Scientist: How does a small protein grip a surface where greasy and aromatic side chains lie among charged ones? That is the problem posed by this site on the YqaJ viral recombinase domain-containing protein from Polyphaga.

The target sequence is MEVYSTGLWLEECGYIGASPDGFVAEDALIEVKCPYKYKSVSLEDALRNDKTYIIYKNEEGDTTVNTKHVYWDQIQGQLHITNKEKCFLVVWTPAECEIVEIPKYEEWEENMDLLKTFYLEKFIPYITNMKA

The starting minibinder is SEELAGKTYTKDELVELIFELTEALAERHPEKAAEIRGKGVFYGALLYFREQYSPRMVFEILFDDLAQIVDLEPVLERNPRLAAIYRDVFGIN

In silico complex, binder last:
Amino acid sequence: MEVYSTGLWLEECGYIGASPDGFVAEDALIEVKCPYKYKSVSLEDALRNDKTYIIYKNEEGDTTVNTKHVYWDQIQGQLHITNKEKCFLVVWTPAECEIVEIPKYEEWEENMDLLKTFYLEKFIPYITNMKA
Amino acid sequence: SEELAGKTYTKDELVELIFELTEALAERHPEKAAEIRGKGVFYGALLYFREQYSPRMVFEILFDDLAQIVDLEPVLERNPRLAAIYRDVFGIN
Repeated sequence: MEVYSTGLWLEECGYIGASPDGFVAEDALIEVKCPYKYKSVSLEDALRNDKTYIIYKNEEGDTTVNTKHVYWDQIQGQLHITNKEKCFLVVWTPAECEIVEIPKYEEWEENMDLLKTFYLEKFIPYITNMKA
Repeated sequence: SEELAGKTYTKDELVELIFELTEALAERHPEKAAEIRGKGVFYGALLYFREQYSPRMVFEILFDDLAQIVDLEPVLERNPRLAAIYRDVFGIN
């Protein structure tokens, strides 16, 4: 599996960009997350004791993706902006790492209009008022 | 309105705090400015439009994501509201 740097990607209209940590093959992204709250503990224990993160260990000890976490939306946004099919999420601590695959959710595309609206109606006015 | 670090904020105020953070960081790191701003816009939009995310969750993740690419301390030292939110979110007393 080959990984390489991607740089900045722009959504077709030029308003929304993505900056994934890497591409893998033709159809995948890689994203690396280093959560502050797990920096000093065993990652396996943290994921078993905290079911609210992007990944967690279920009762059977299997690594499960939490689609209610903010990172799930962030990863879906990256996938739709770059037009990739899946993301390999790497959760990293100094002692351990966990890797999971998160496939693109096609219906997430409907959120692209929300991002464009927010950029134009909140971010641009904020920046413009700062430069006054 | 949402409570964070002992204060109540509107969604618009929370979004402005996100932009204060990302613009201060972008000013210090011009070569990463587009990436930093992109994170602010993305997480700001999720906070503003998605009812399922608490402000605490959004700020925790935003701080973690930004800290992977830049040092937050210089901006936090100069912004007491952001510093208080950081300490509240990560349970630092």

Colleague: It has to cover the nonpolar patches while leaving polar groups access to a partner or to water. All the structures and outcomes we discuss are computed, so they are plausible predictions that no measurement has confirmed. Each variant alters the reference, meaning the best binder so far, and is compared with it.

Scientist: Tighter or looser binding after Y53L+I92L?

Colleague: Neither, really, in the prediction. Leucine at binder position 53 still touches target Val70 and Asp73, but gives up tyrosine's hydrogen bonds to Asp73 and the His69 backbone. Binder position 92 loses only a glancing contact with target Tyr36. Those bonds may be dispensable, or offset by new ones elsewhere. The starting design remains the reference.

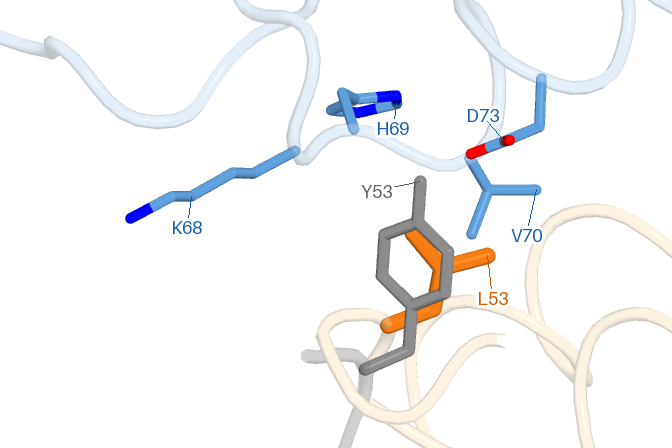
Y53L beside target His69, Val70 and Asp73, with the old side chain gray, the new one orange and target residues blue. These views use one predicted model apiece and draw its polar contacts as dashes; the text goes by what most predictions agree on, which may be fewer bonds.

Scientist: Is the F19W+G44M+A45Y+I61W variant worse at binding than the reference?

Colleague: No, it is predicted to be equivalent. The larger side chains find new contacts: binder Trp19 shifts toward target Ile127 and Met130, Met44 meets target Phe118 and Phe123, Tyr45 adds target Leu114 and Leu115, and Trp61 reaches the target's own Tyr53. But binder Asp12 loses its salt bridge to target Lys122, so gains and losses may cancel.

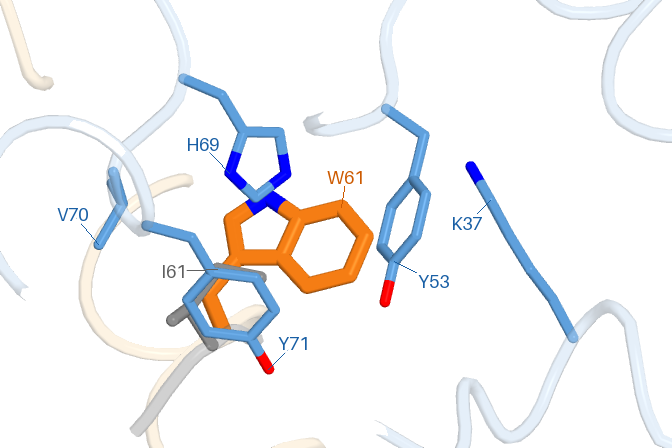
I61W beside target Tyr53, His69, Val70 and Tyr71.

Scientist: Does F42Y+F90S hurt binding?

Colleague: Yes, it hurts predicted binding badly. Binder Phe42 nestles against target Asp73, Gln74, Gly77, Trp108 and Leu115. Tyrosine adds hydrogen bonds to the target backbone but loses packing against Asp73 and Trp108, while binder Ser90 nearly lets go of target Tyr36. A hydroxyl may be costly to bury here, though either substitution could be responsible.

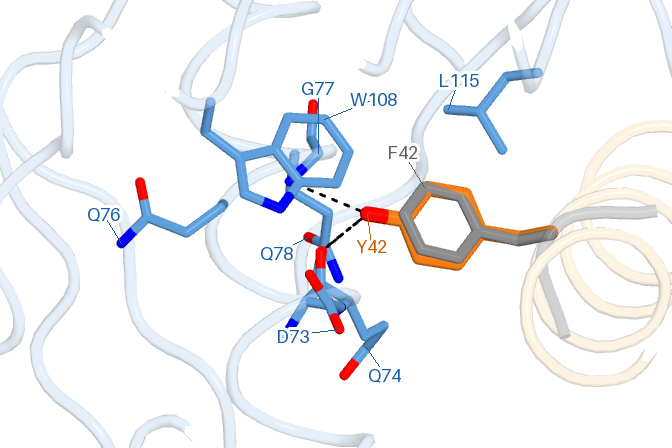
F42Y among target Asp73, Gln74, Gly77, Trp108 and Leu115.

Scientist: Tighter or looser after Y48L+F49A?

Colleague: Neither, as modelled. Binder Leu48 still lies against target Phe118 and Lys122, without tyrosine's hydrogen bond to the lysine. Ala49 keeps target Leu114 but no longer reaches Phe118. This end of the binder's second helix apparently manages without either ring.

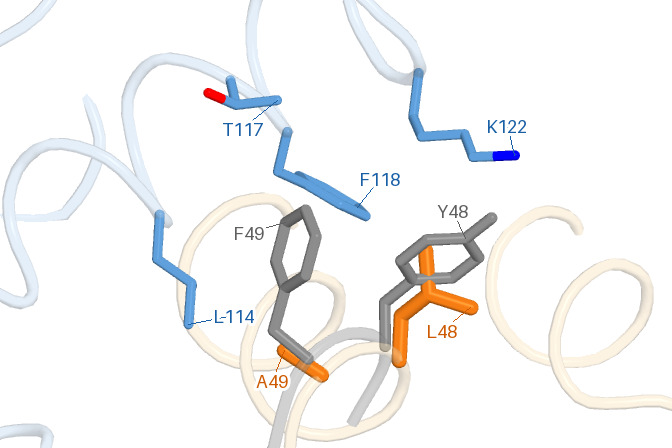
Y48L+F49A facing target Leu114, Phe118 and Lys122.

Scientist: Is E16R+G44A+F49D+E60Y a worse binder than the reference?

Colleague: No, its computed binding is about the same. Binder Arg16 only grazes target Tyr126, Asp49 retains just target Leu114, and Tyr60 forfeits the salt bridge to target Lys37. Meanwhile Ala44 sets a methyl group against target Phe118. Either the lost contacts matter little or the gains compensate.

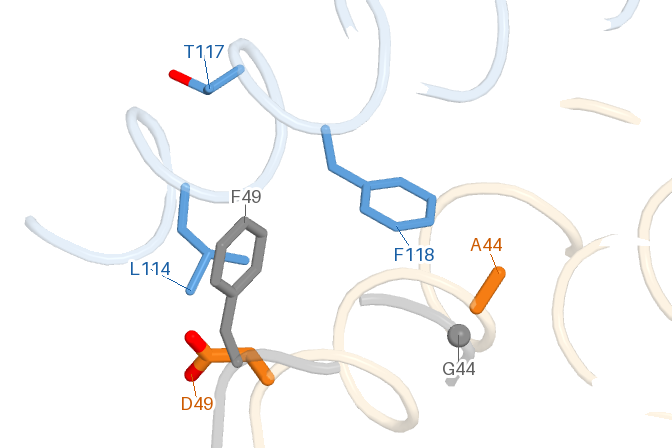
F49D+G44A near target Leu114, Thr117 and Phe118.

Scientist: Does A34D+V41I+Y43H+R56K hurt binding?

Colleague: No, it is predicted to help, and all four substitutions enter the reference. In the binder's second helix, Ile41 keeps valine's contacts with target Phe118 and Phe123 and adds Tyr119, plausibly filling that aromatic patch better. Binder His43 and Asp65 both gain hydrogen bonds to target Gln74. Binder positions 34 and 56 make no lasting contact, so 41 and 43 are likelier contributors, though neither is isolated.

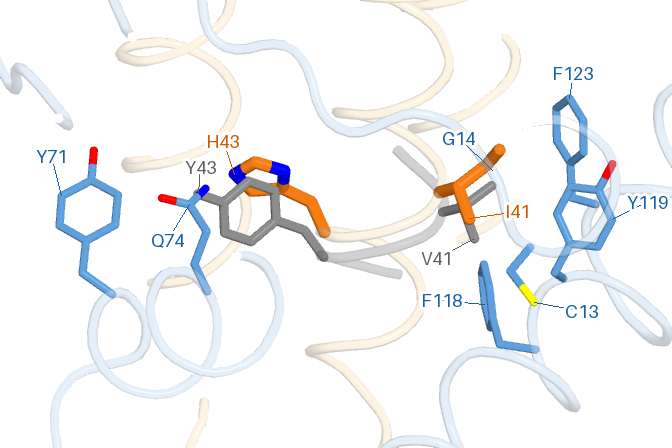
V41I+Y43H with target Gln74, Phe118, Tyr119 and Phe123.

Scientist: Tighter or looser after A45V+Y48K?

Colleague: Looser, by prediction. Binder Val45 adds contact with target Leu114 and Leu115, but Lys48 puts a positive charge beside target Lys122. Binder Phe42 and His43 also lose their hold on target Gln74. Since earlier variants tolerate leucine at 48 and tyrosine at 45, repulsion is a reasonable suspect, although valine's branching could also disturb the helix.

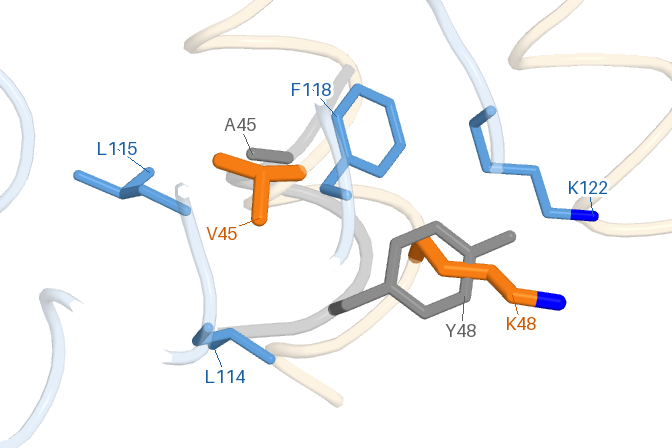
A45V+Y48K near target Leu114, Leu115, Phe118 and Lys122.

Scientist: Is the F42V+G44Q+E60D+I61R variant worse at binding?

Colleague: Yes, it is predicted to be far worse. No reliable bound arrangement emerges, so there are no new contacts to interpret. In the reference, binder Phe42 rests against target Gly77 and Leu115, and Ile61 against target His69 and Tyr71. Shrinking one and charging the other might undermine both patches, but the blame cannot be assigned.

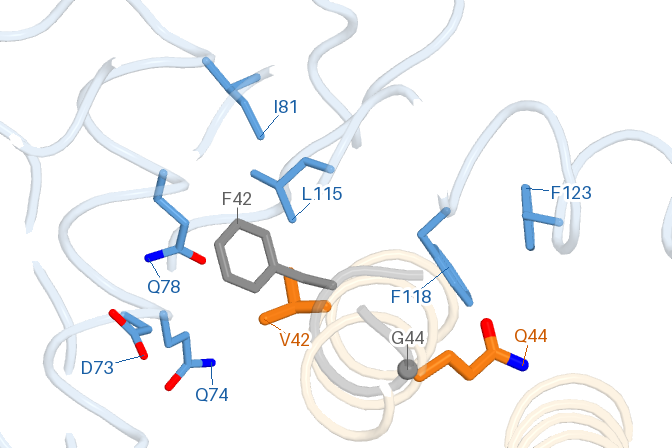
F42V+G44Q with target Gln74, Leu115, Phe118 and Phe123.

Scientist: Does D34M+F42L hurt binding?

Colleague: Yes, modelled binding weakens. Binder Leu42 keeps target Gln74 and Leu115 but loses Asp73 and Gly77, while Met34 picks up target Glu12 and Tyr15. Leucine is hydrophobic too, so its shorter, forked shape may be the difficulty.

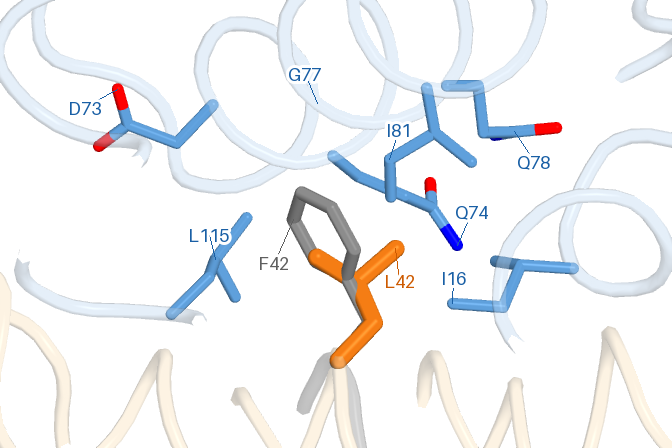
F42L among target Asp73, Gln74, Gly77 and Leu115.

Scientist: Tighter or looser after I18M+Y53F?

Colleague: Neither is expected. Binder position 18 stays off the target. Phe53 preserves the ring's packing against target His69, Val70 and Asp73 without the hydroxyl's hydrogen bonds. As with leucine there, the interface seems able to spare them.

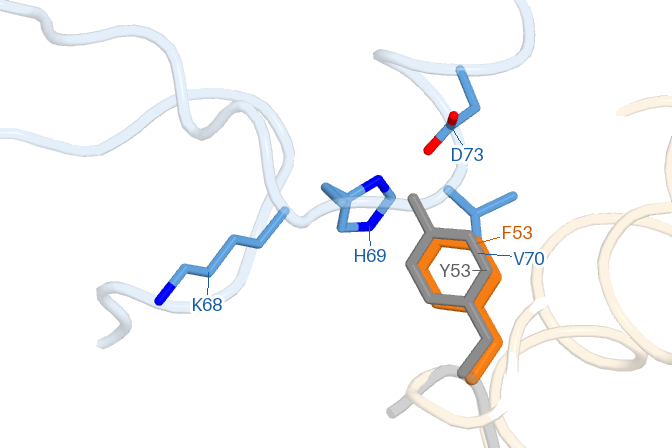
Y53F beside target His69, Val70 and Asp73.

Scientist: Is E16R+F42M worse at binding than the reference?

Colleague: No, it is predicted to be better, and it becomes the reference. Binder Arg16 lies against target Tyr126, as the glutamate does. Met42 touches target Gln74, Leu115 and Gly77, the last of which leucine misses, and binder Leu46 gains target Val70. A flexible, unbranched chain may fit this recess well, though Arg16 could share the credit.

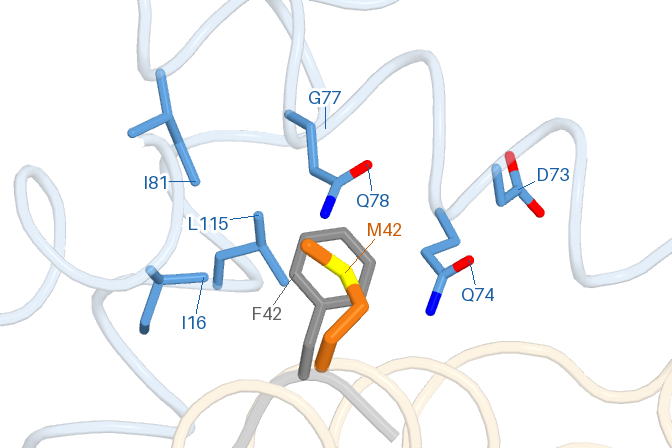
F42M among target Gln74, Gly77 and Leu115.

Scientist: Does F19E+D34E hurt binding?

Colleague: Yes, the predicted loss is large. Phe19, in the binder's first helix, spans target Phe118, Lys122, Phe123 and Tyr126. Glutamate keeps only the last two and brings a charge into an aromatic patch, where shedding its water is probably costly. Binder position 34 trades target Tyr15 for Leu8 and escapes a nearby like charge, which looks less damaging.

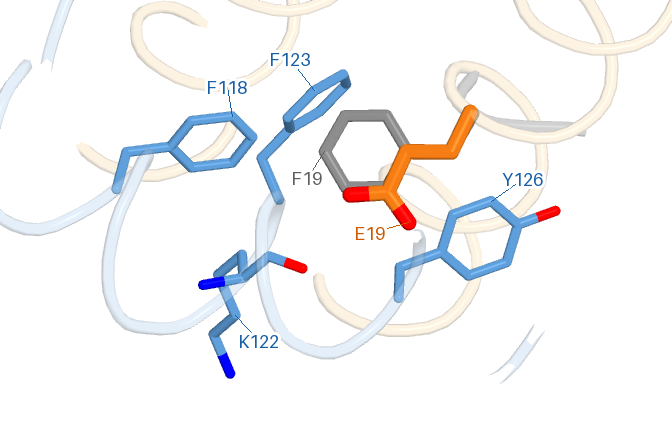
F19E facing target Phe118, Lys122, Phe123 and Tyr126.

Scientist: Tighter or looser after F19L+L46K?

Colleague: Much looser, as computed. Binder Leu19 also loses target Phe118 and Lys122. Tryptophan lacks those contacts too, yet is tolerated in a variant where it reaches other residues, so broad aromatic coverage may be what counts. Binder Lys46 still touches target Val70 and Asp73 but forms no salt bridge, and its unpaired charge could contribute.

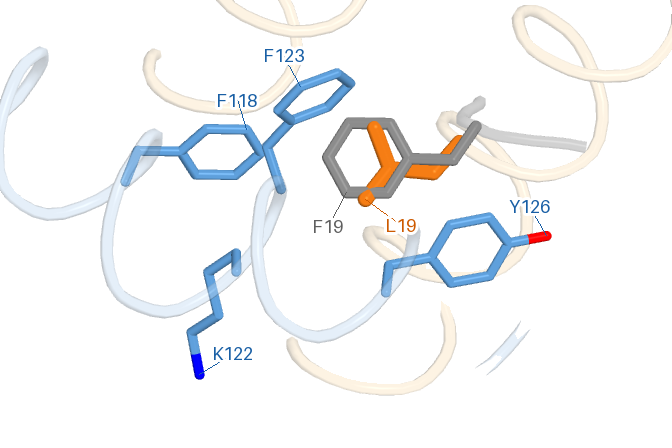
F19L facing target Phe118, Lys122, Phe123 and Tyr126.

Scientist: Is the R50H+F90L variant worse at binding?

Colleague: Yes, the prediction is worse. Arg50, in a binder loop, forms a salt bridge with target Asp73. The shorter, mostly neutral histidine merely brushes target Asn111. Binder Leu90 still meets target Tyr36, making the lost charge pair the likelier cause.

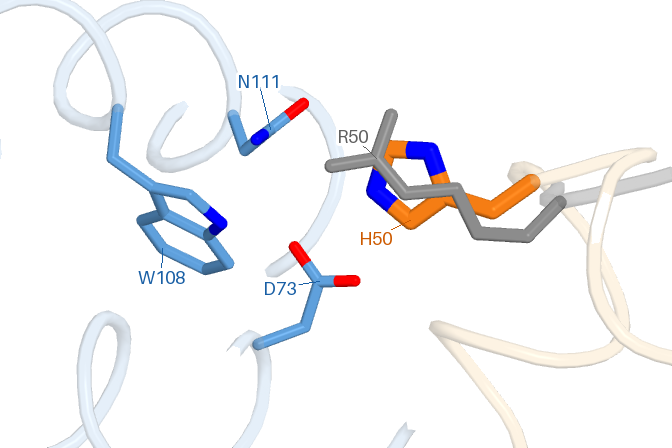
R50H near target Asp73, Trp108 and Asn111.

Scientist: Does I41W+G44V hurt binding?

Colleague: Yes, it hurts modelled binding. Binder Trp41 leaves target Ile16 and Tyr119 for Tyr126 and Ile127, and Val44 presses against target Phe118. The binder shifts, and its first helix loses contacts, including the salt bridge from Asp12 to target Lys122. The combined bulk may be too much for the original seating.

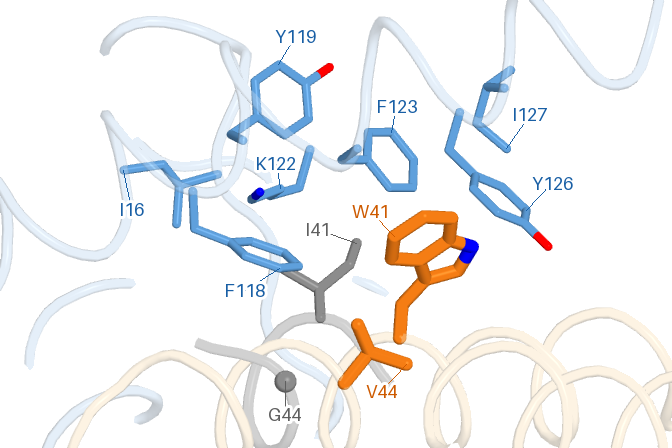
I41W+G44V with target Phe118, Tyr119, Phe123, Tyr126 and Ile127.

Scientist: Tighter or looser after F49Y+I61G?

Colleague: Tighter, in the prediction, and both substitutions join the reference. Binder Tyr49 touches target Leu114 and Phe118, just as phenylalanine does. Gly61 gives up isoleucine's packing, but its backbone hydrogen-bonds to target Tyr71, while binder Met57 and Glu60 gain packing against target His69 and Lys37, respectively. Removing a side chain may let the third helix settle closer, though the two effects aren't separated.

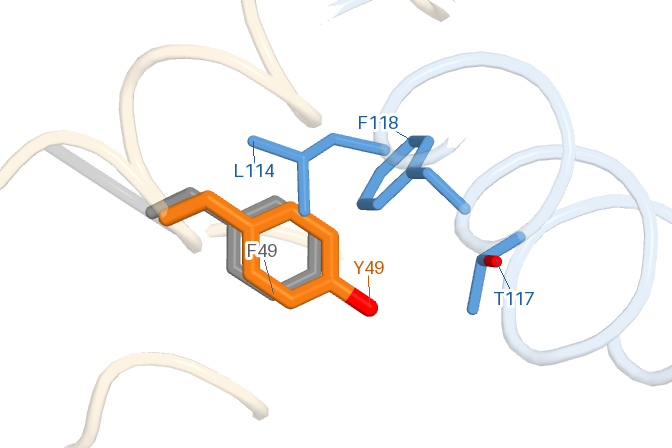
F49Y beside target Leu114, Thr117 and Phe118.

Scientist: Is E23M+G61W a worse binder than the reference?

Colleague: Yes, it is expected to bind more weakly. Binder Met23 adds target Phe123, and Trp61 engages target His69 and Val70 while keeping the backbone bond to Tyr71. But binder Tyr53 loses its hold on target His69 and its packing against Asp73. Tryptophan may crowd that neighbor here, although its presence in an earlier neutral variant suggests that context matters.

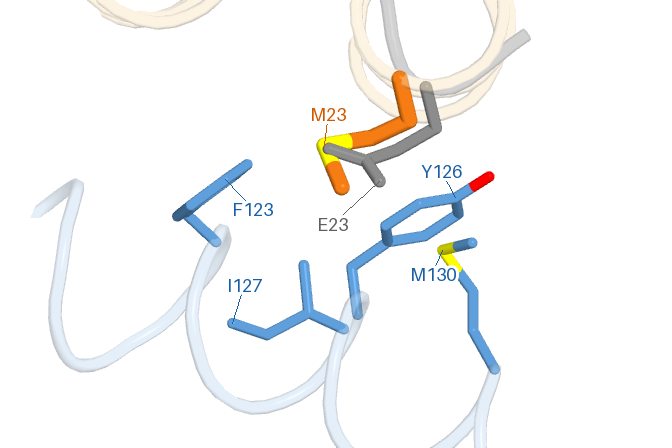
E23M near target Phe123, Ile127 and Met130.

Scientist: Does K32E+I41A+M42L+L46Y hurt binding?

Colleague: Yes, predicted binding falls sharply. Binder Ala41 all but abandons target Phe118, Tyr119 and Phe123, and Leu42 retains only target Leu115. Tyr46 spreads onto target Gln74, Trp108 and Leu115, while binder Glu32 stays out of contact. The tyrosine apparently cannot make up for the packing lost at 41 and 42, and may itself interfere.

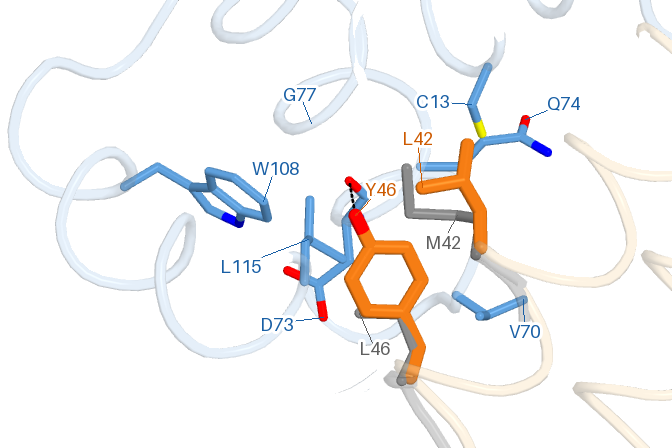
L46Y+M42L among target Val70, Asp73, Gln74, Trp108 and Leu115.

Scientist: Which design comes out best overall?

Colleague: The one carrying E16R+A34D+V41I+F42M+Y43H+F49Y+R56K+I61G. Its predicted binding is far better than the starting design's, and its interface is modelled with confidence.

Its sequence is SEELAGKTYTKDELVRLIFELTEALAERHPEKADEIRGKGIMHGALLYYREQYSPKMVFEGLFDDLAQIVDLEPVLERNPRLAAIYRDVFGIN

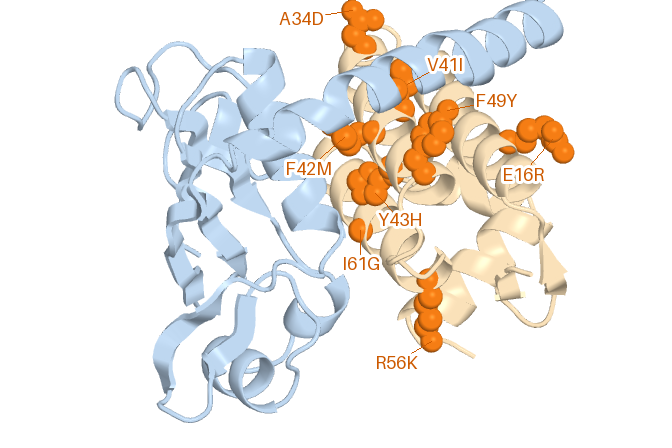
The final complex, with the target pale blue, the binder pale orange and side chains that differ from the start as orange spheres.

Scientist: So what does this target want from a binder?

Colleague: The predictions favor a closely fitted hydrophobic center, though the substitutions come in groups, so individual roles are inferred. That means an aromatic side chain at binder position 19 over target Phe118, Phe123 and Tyr126, and isoleucine at 41 reaching target Tyr119. At 42, methionine, or else phenylalanine, suits the recess by target Gly77 and Leu115.

Around that center, they favor keeping binder Leu46, Arg50 paired with target Asp73, and a hydrophobic residue at 90 against target Tyr36. Glycine at 61, with its backbone bonded to target Tyr71, does well together with tyrosine at 49. Binder positions 49, 53 and 60 otherwise tolerate some variety.

The predictions argue against glutamate or leucine at 19, very small or very bulky residues at 41, and valine, leucine or tyrosine at 42. They also disfavor lysine at 46, or at 48 beside target Lys122, and added bulk that wins contacts by displacing those of its neighbors.